# Questions at a STAS domain surface: one minibinder, mutation by mutation

The target is a sulfate transporter/antisigma-factor antagonist STAS domain from Spirochaetales.

Target sequence: MTKQQQTSINDLTINLEWKGSLSIEHARGLHQDLLEAFTKHQTIYLDLSNVTDMDSSIIQLICAAIKEAPTQKKAFHLTGTLQTLLQTKLKRYGFIMKETSIAEELEKQWSMQNQGSL

Starting binder, the first running best: SKEDESLLKLVRQLKEEAIDNDFPEIAEKLSKAEKLIFKIDEENRPRIYRAINRILMEVVNSGFYLFFFGFLR

Computed backbone of the complex, before any changes:
């Protein structure tokens, strides 16, 4: 049973809302949600506002989506405001270098990691 | 830690798939990541995680990660 929500804004755009504590046991289902979104839409937003936790498997899944979007000539963006506990974990484990509550800034940091920076 | 165990599980699952599908270069990268996990302690955890994440990014960039998770199937 999926914990995730999605709202199609129009034929070309979908908003995915992830929530809760996400880990490797969720990765296959979340990956299938992303694959479907990429198949059906040109612009995908992933709202992280209700995510309380994520591990390396979920972070790498998001990074893969960031990398894949331009390959398919599509747009994929993180949206929302990160919960404080998630920010604390991401910094503690070195997944972010700068503190940020804005998912767009998280996306920027992880996009630079995809290019071998940071 | 439970995070370290989750990372080890991911790396091992990816390595098994790489071996099973005859991707030896990928399997070697994942073996290096696995060895790094065994070096983790409280002081070096962020540095080690960044090194492992860099290796995982190389796997993503090679197309194997997308193959494994079905983006290319």

Every structure here is modelled, and every verdict on binding comes from computed interface scores, not from experiments.

## Q13R and L56Y

Q: On helix 1, Q13 only grazes the target's I24. On helix 3, L56 rests against the target's Q60. Is the Q13R, L56Y mutant predicted to be worse at binding than the running best?

A: No, the two are predicted to be comparable, so the running best stays. R13 still just grazes I24, and Y56 still rests against Q60. Unchanged contacts fit an unchanged verdict.

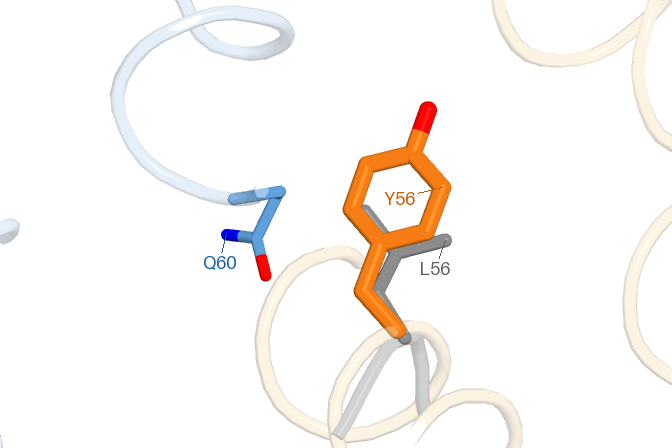
L56Y beside the target's Q60, with the old side chain in gray, the new one in orange and the target's residues in blue. Dashes in these pictures mark polar contacts in a single prediction; the description keeps to bonds found in a majority of the models.

## E3A and R50Q

Q: E3, on helix 1, forms a salt bridge with the target's K89, hydrogen-bonds to the backbone of S56, and packs against D55 and Y93. R50, on helix 3, packs against G94 and M97. Does the E3A, R50Q mutant represent a predicted improvement?

A: No; predicted binding is neither better nor worse, and neither mutation is kept. A3 merely brushes Y93, and Q50 keeps G94 but loses M97. Alanine has no charge to offer K89, yet no penalty appears, and the contacts don't say why.

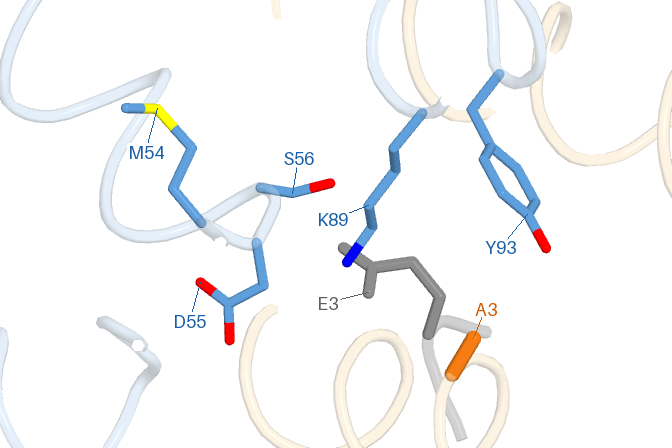
E3A near the target's D55, S56, K89 and Y93.

## L66Y and F71I

Q: Both residues sit in the C-terminal loop. L66 has no steady contact with the target, while F71 packs against the target's H31 and L35. Would L66Y with F71I likely compromise the binder's hold?

A: Unlikely; the hold is predicted to stay about the same, and the running best stands. Y66 still finds no steady partner, I71 only skims R28, and N61 loses its hydrogen bond to K67. These losses don't explain the level result.

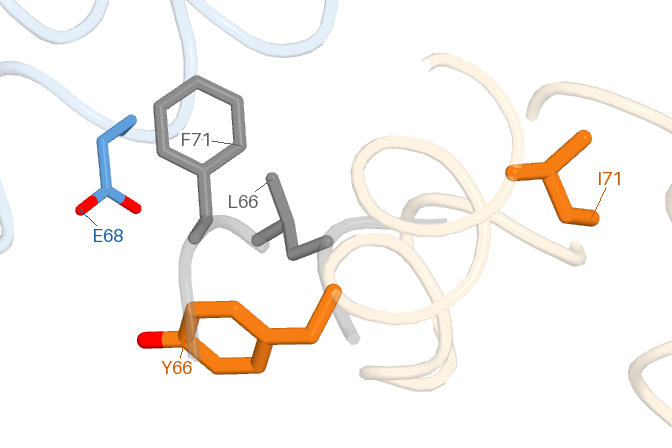
F71I and L66Y near the target's E68, with the old binder laid onto the new pose.

## F71Y and L72F

Q: The same loop again: F71 packs against the target's H31 and L35, and its neighbour L72 touches nothing steadily. Suppose F71Y and L72F were present. Would this be a poorer predicted binder?

A: No, a far better one, and both mutations are carried forward. Yet Y71 touches H31 and L35 more lightly than F71 did, and F72 has no steady contact. The binder shifts: Y65 gains a hydrogen bond to E68, and L56 gains one to Q60 through its backbone, while E3 no longer packs on K89. The benefit may come through the shifted pose, but the two mutations can't be separated.

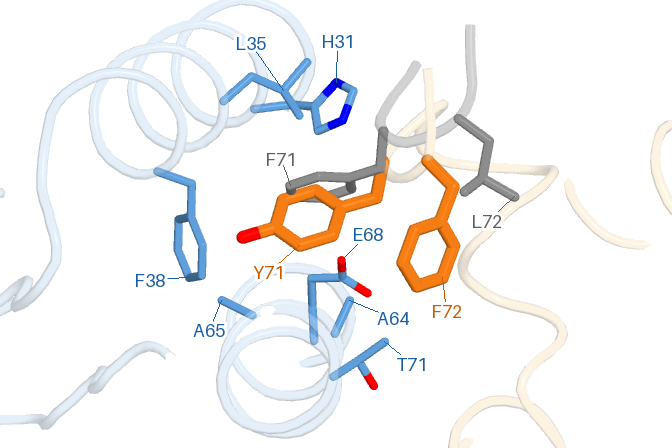
F71Y and L72F near the target's H31, L35, A64 and E68.

## N53I and V60Y

Q: Both positions are on helix 3. N53 packs against the target's F95, and V60 against Q60. Would N53I with V60Y disrupt predicted binding?

A: Yes, binding is predicted to be badly disrupted, and the running best stays. The model gives no trustworthy placement, so new contacts can't be read. Tyrosine is much bulkier than valine, which may be hard to accommodate at 60, though N53I could share the blame.

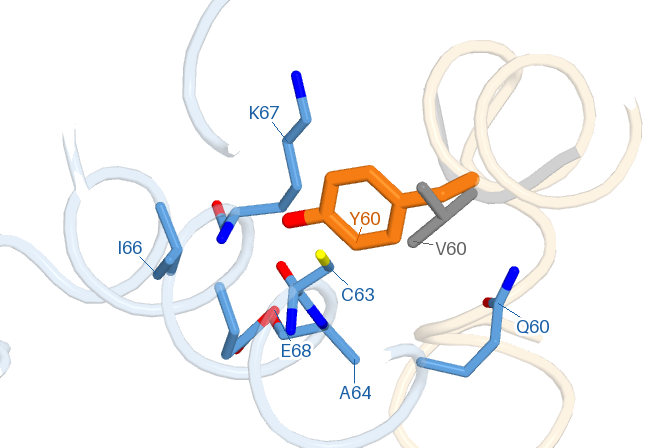
V60Y laid onto the earlier design's pose, near the target's Q60, C63, A64 and K67.

## N61T and F69L

Q: N61, on helix 3, packs against the target's Q113. F69, in the C-terminal loop, packs against H31 and hydrogen-bonds to it through its backbone. Would the N61T, F69L mutant be preferred over the running best?

A: No, the running best is predicted to bind far better and stays. T61 turns to K67, L69 loses steady contact altogether, and the pose shifts. Leucine lacks the aromatic ring that F69 set against H31, which may matter; N61T arrives with it, so the cause is shared.

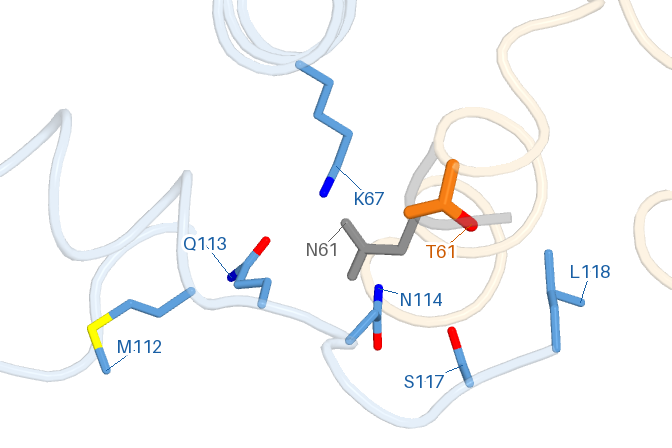
N61T near the target's K67, Q113 and N114.

## L7E and F69R

Q: L7, on helix 1, lightly touches the target's S56, while loop residue F69 packs against H31. Is the L7E, F69R mutant predicted to be worse at binding than the running best?

A: Yes, far worse, so neither mutation is kept. No dependable pose emerges, and the new contacts are unknown. Both changes put a charge where a hydrophobic side chain sat, a likely handicap, though which one hurts more is open.

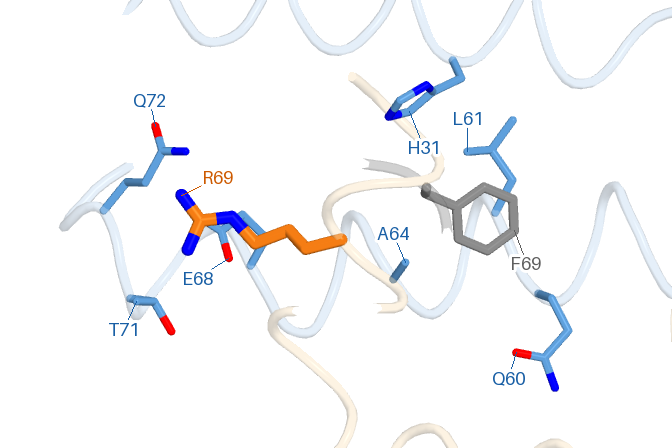
F69R laid onto the earlier design's pose, near the target's H31, A64, E68 and Q72.

## Y49W and Y65S

Q: Y49, on helix 3, packs against the target's Y93. Y65, in the loop, packs against A64 and K67 and hydrogen-bonds to E68. Does the Y49W, Y65S mutant represent a predicted improvement?

A: No, a regression, and the running best stays. W49 keeps its place against Y93, but S65 has no steady contact. Serine is probably too small to replace tyrosine here. New contacts elsewhere, such as V60 on A64, don't rescue the prediction.

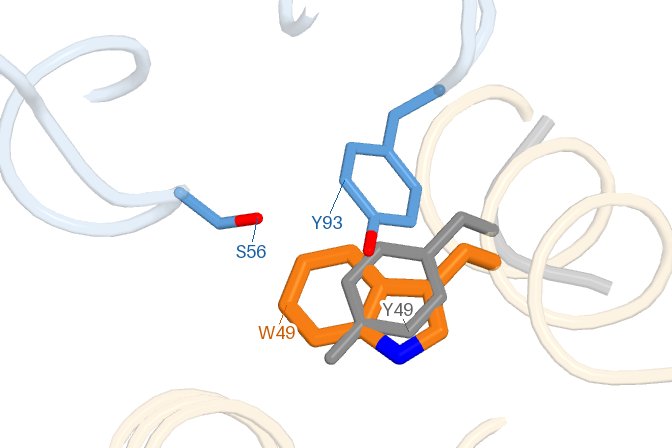
Y49W near the target's S56 and Y93.

## R45M and Y65L

Q: R45, on helix 3, packs against the target's Y93. Y65 has the loop contacts just described, with A64, K67 and E68. Would R45M with Y65L likely compromise the hold?

A: Yes, it is predicted to compromise it severely, and the running best remains. M45 packs against both R92 and Y93, so contact there isn't lost. L65 moves to Q60 and, having no polar group in its side chain, gives up the hydrogen bond to E68. That may contribute, but the pair is not untangled.

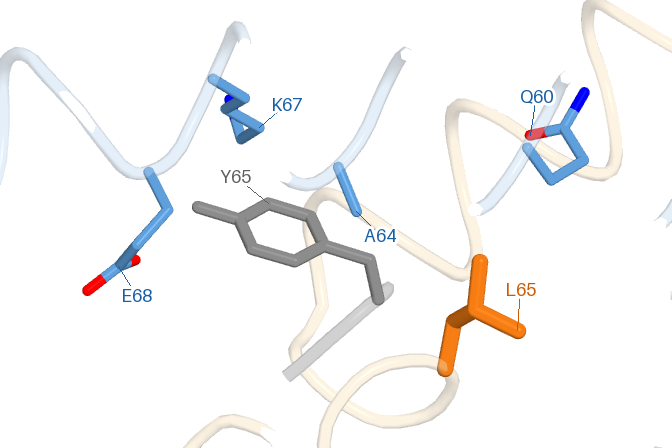
Y65L near the target's Q60, A64, K67 and E68.

## N53Y and N61Y

Q: On helix 3, N53 packs against the target's F95 and N61 against Q113. Suppose both became tyrosine. Would this be a poorer predicted binder?

A: Yes, a far poorer one, and both asparagines stay. Y53 packs against Q60, C63 and Q113; Y61 packs against K67 and N114 and hydrogen-bonds to N114. More contact, then, but a worse prediction. The two bulky rings may push the binder into its shifted pose, where Y65 loses its hydrogen bond to E68.

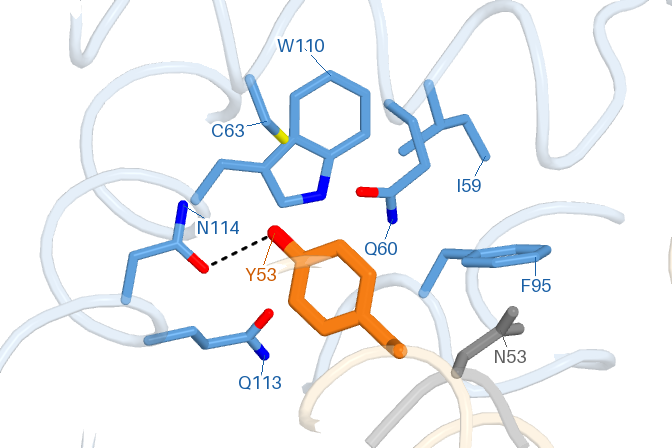
N53Y near the target's Q60, C63, F95 and Q113.

## L7I and F69Y

Q: L7 brushes the target's S56 from helix 1; F69 packs against H31 from the loop. Would L7I with F69Y disrupt predicted binding?

A: Yes, predicted binding is strongly disrupted, and the running best stays. I7 packs more firmly on S56, but Y69 leaves H31 and hydrogen-bonds to E68 and Q72 instead. Tyrosine's polar hydroxyl probably favours those polar neighbours.

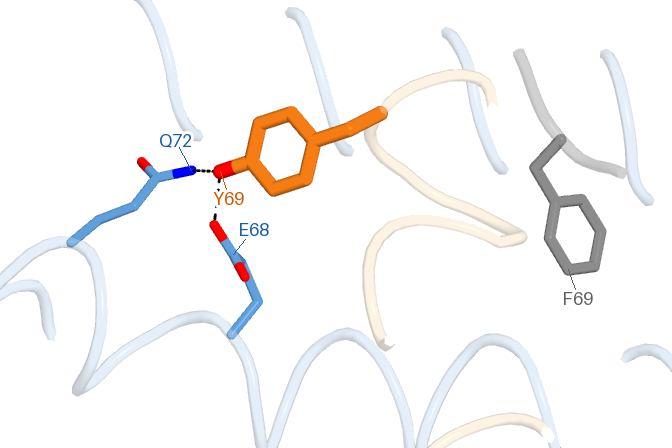
F69Y near the target's E68 and Q72, with the old binder laid onto the new pose.

## M57D and E58D

Q: M57, on helix 3, packs against the target's C63; its neighbour E58 has no steady contact. Would the M57D, E58D mutant be preferred over the running best?

A: No, the running best is predicted to bind far better and is kept. D57 only grazes Q60, Q113 and N114, and D58 still reaches nothing. A short, charged side chain is likely a poor stand-in for methionine beside C63.

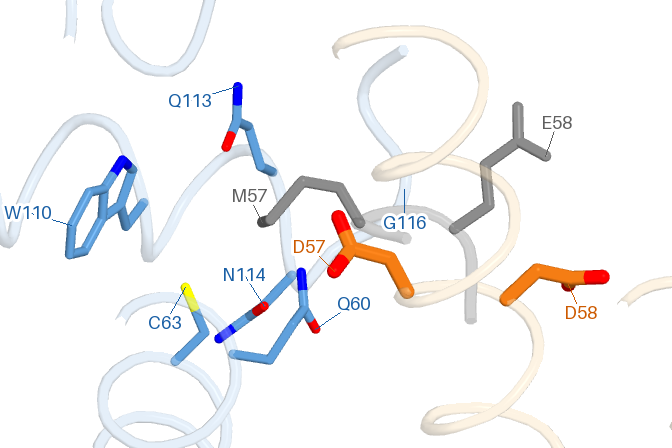
M57D and E58D near the target's Q60, C63, Q113 and N114.

## E3F and Y71F

Q: E3, on helix 1, packs against the target's D55 and holds a salt bridge with K89. Loop residue Y71 lightly touches H31 and L35. Is the E3F, Y71F mutant predicted to be worse at binding than the running best?

A: Yes, far worse, so E3 and Y71 both stay. There is no reliable pose to interpret. Losing E3's charge is unlikely to be the whole story, since E3A lost it too, alongside R50Q, without a predicted penalty.

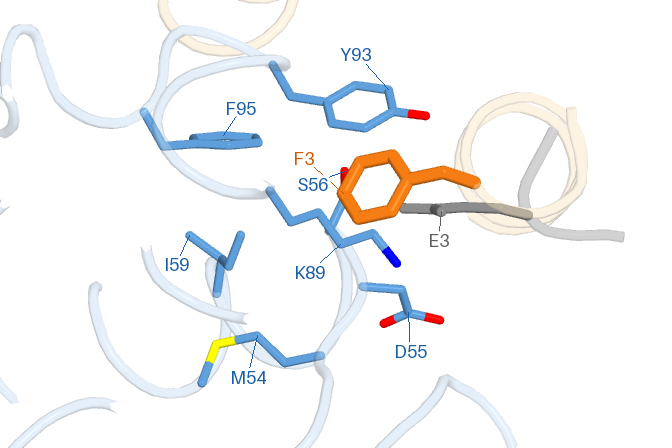
E3F near the target's D55, S56, K89 and Y93.

## E3Y and R50M

Q: E3 still pairs with the target's K89 and packs on D55, while R50, on helix 3, packs against G94. Does the E3Y, R50M mutant represent a predicted improvement?

A: No, a regression, and the running best stays. Y3 packs against D53, D55, K89 and Y93 and hydrogen-bonds to D53; M50 keeps G94. Those added contacts don't explain the drop, though L56 and Y65 lose their hydrogen bonds to Q60 and E68.

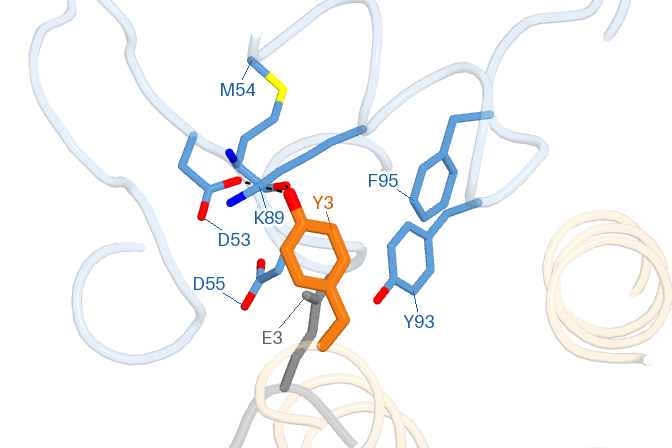
E3Y near the target's D53, D55, K89 and Y93.

## S6H and P46E

Q: S6, on helix 1, lightly touches the target's I24 and D55. P46, on helix 3, packs against R92. Would S6H with P46E likely compromise the hold?

A: Unlikely; the hold is predicted to tighten, and both mutations are carried forward. H6 packs against I24 and E25, and E46 adds a salt bridge to its packing on R92. Opposite charges plausibly help there, but the mutations were not tested apart. Y65 loses its hydrogen bond to E68, evidently without spoiling the prediction.

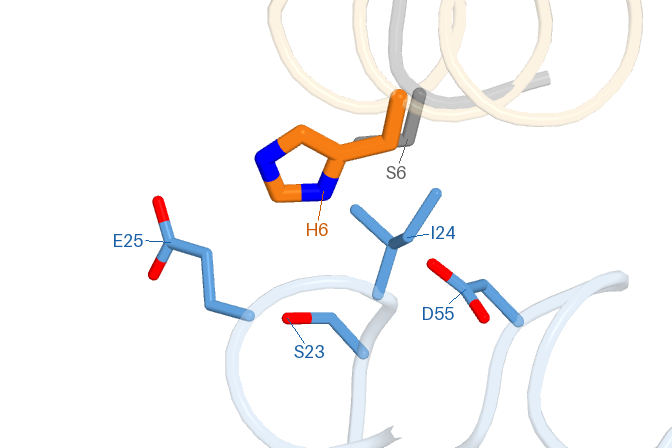
S6H near the target's I24, E25 and D55.

## L10H and Y49H

Q: L10, on helix 1, packs against the target's S56 and S57; Y49, on helix 3, packs against Y93. Suppose both became histidine. Would this be a poorer predicted binder?

A: Yes, a poorer one, and neither mutation is kept. H10 adds I24 and a hydrogen bond to Q60, and H49 stays on Y93. Elsewhere, N53 loses its hydrogen bond to S56, and E3 ends up near D53, where like charges may repel.

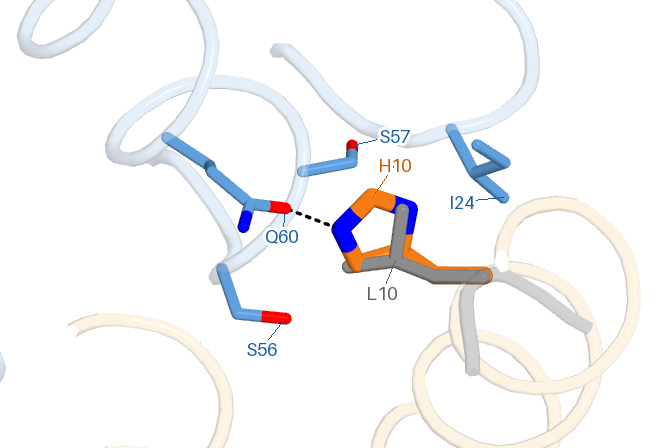
L10H near the target's I24, S56, S57 and Q60.

## The design that remains

The overall best is the running best carrying F71Y, L72F, S6H and P46E, predicted to bind far better than the starting design.

Final binder: SKEDEHLLKLVRQLKEEAIDNDFPEIAEKLSKAEKLIFKIDEENRERIYRAINRILMEVVNSGFYLFFFGYFR

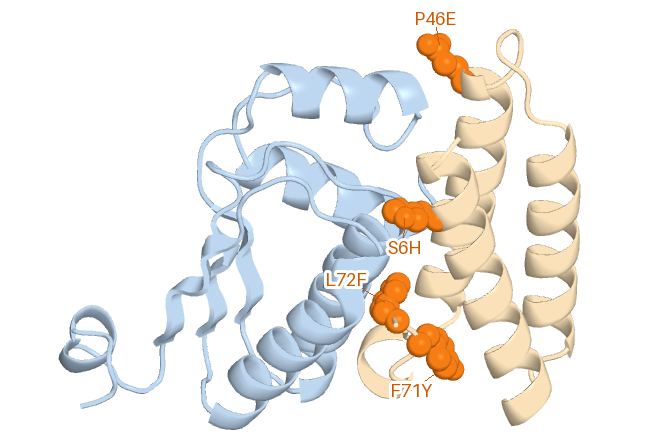
The whole final complex, with the target in pale blue, the binder in pale orange and the side chains that differ from the start as orange spheres.

## What this target wants from a binder

The predictions favor acidic side chains facing the target's basic patch: E46 pairs with R92, and E3 with K89. E3 is not strictly essential, since E3A came out level, but both aromatic replacements fell in losing pairs.

Along helix 3, they favor keeping N53 and N61 as asparagines, which hydrogen-bond near S56, Y93 and Q113 in the final model. M57 and V60 suit the small C63 and A64 surface; avoid an acid at 57 and be wary of bulk at 60. Y49 belongs against Y93, as tryptophan and histidine there both came with losses.

On helix 1, L10 suits S56 and S57, and H6 suits I24 and E25. In the loop, keep Y65 and F69: every replacement tried fell in a losing pair, even though F69 has no listed contact in the final model. Y71 with F72 is favored, for reasons the contacts leave unclear.

Because mutations came in pairs, most of these lessons belong to combinations. And more contact did not reliably mean a better prediction.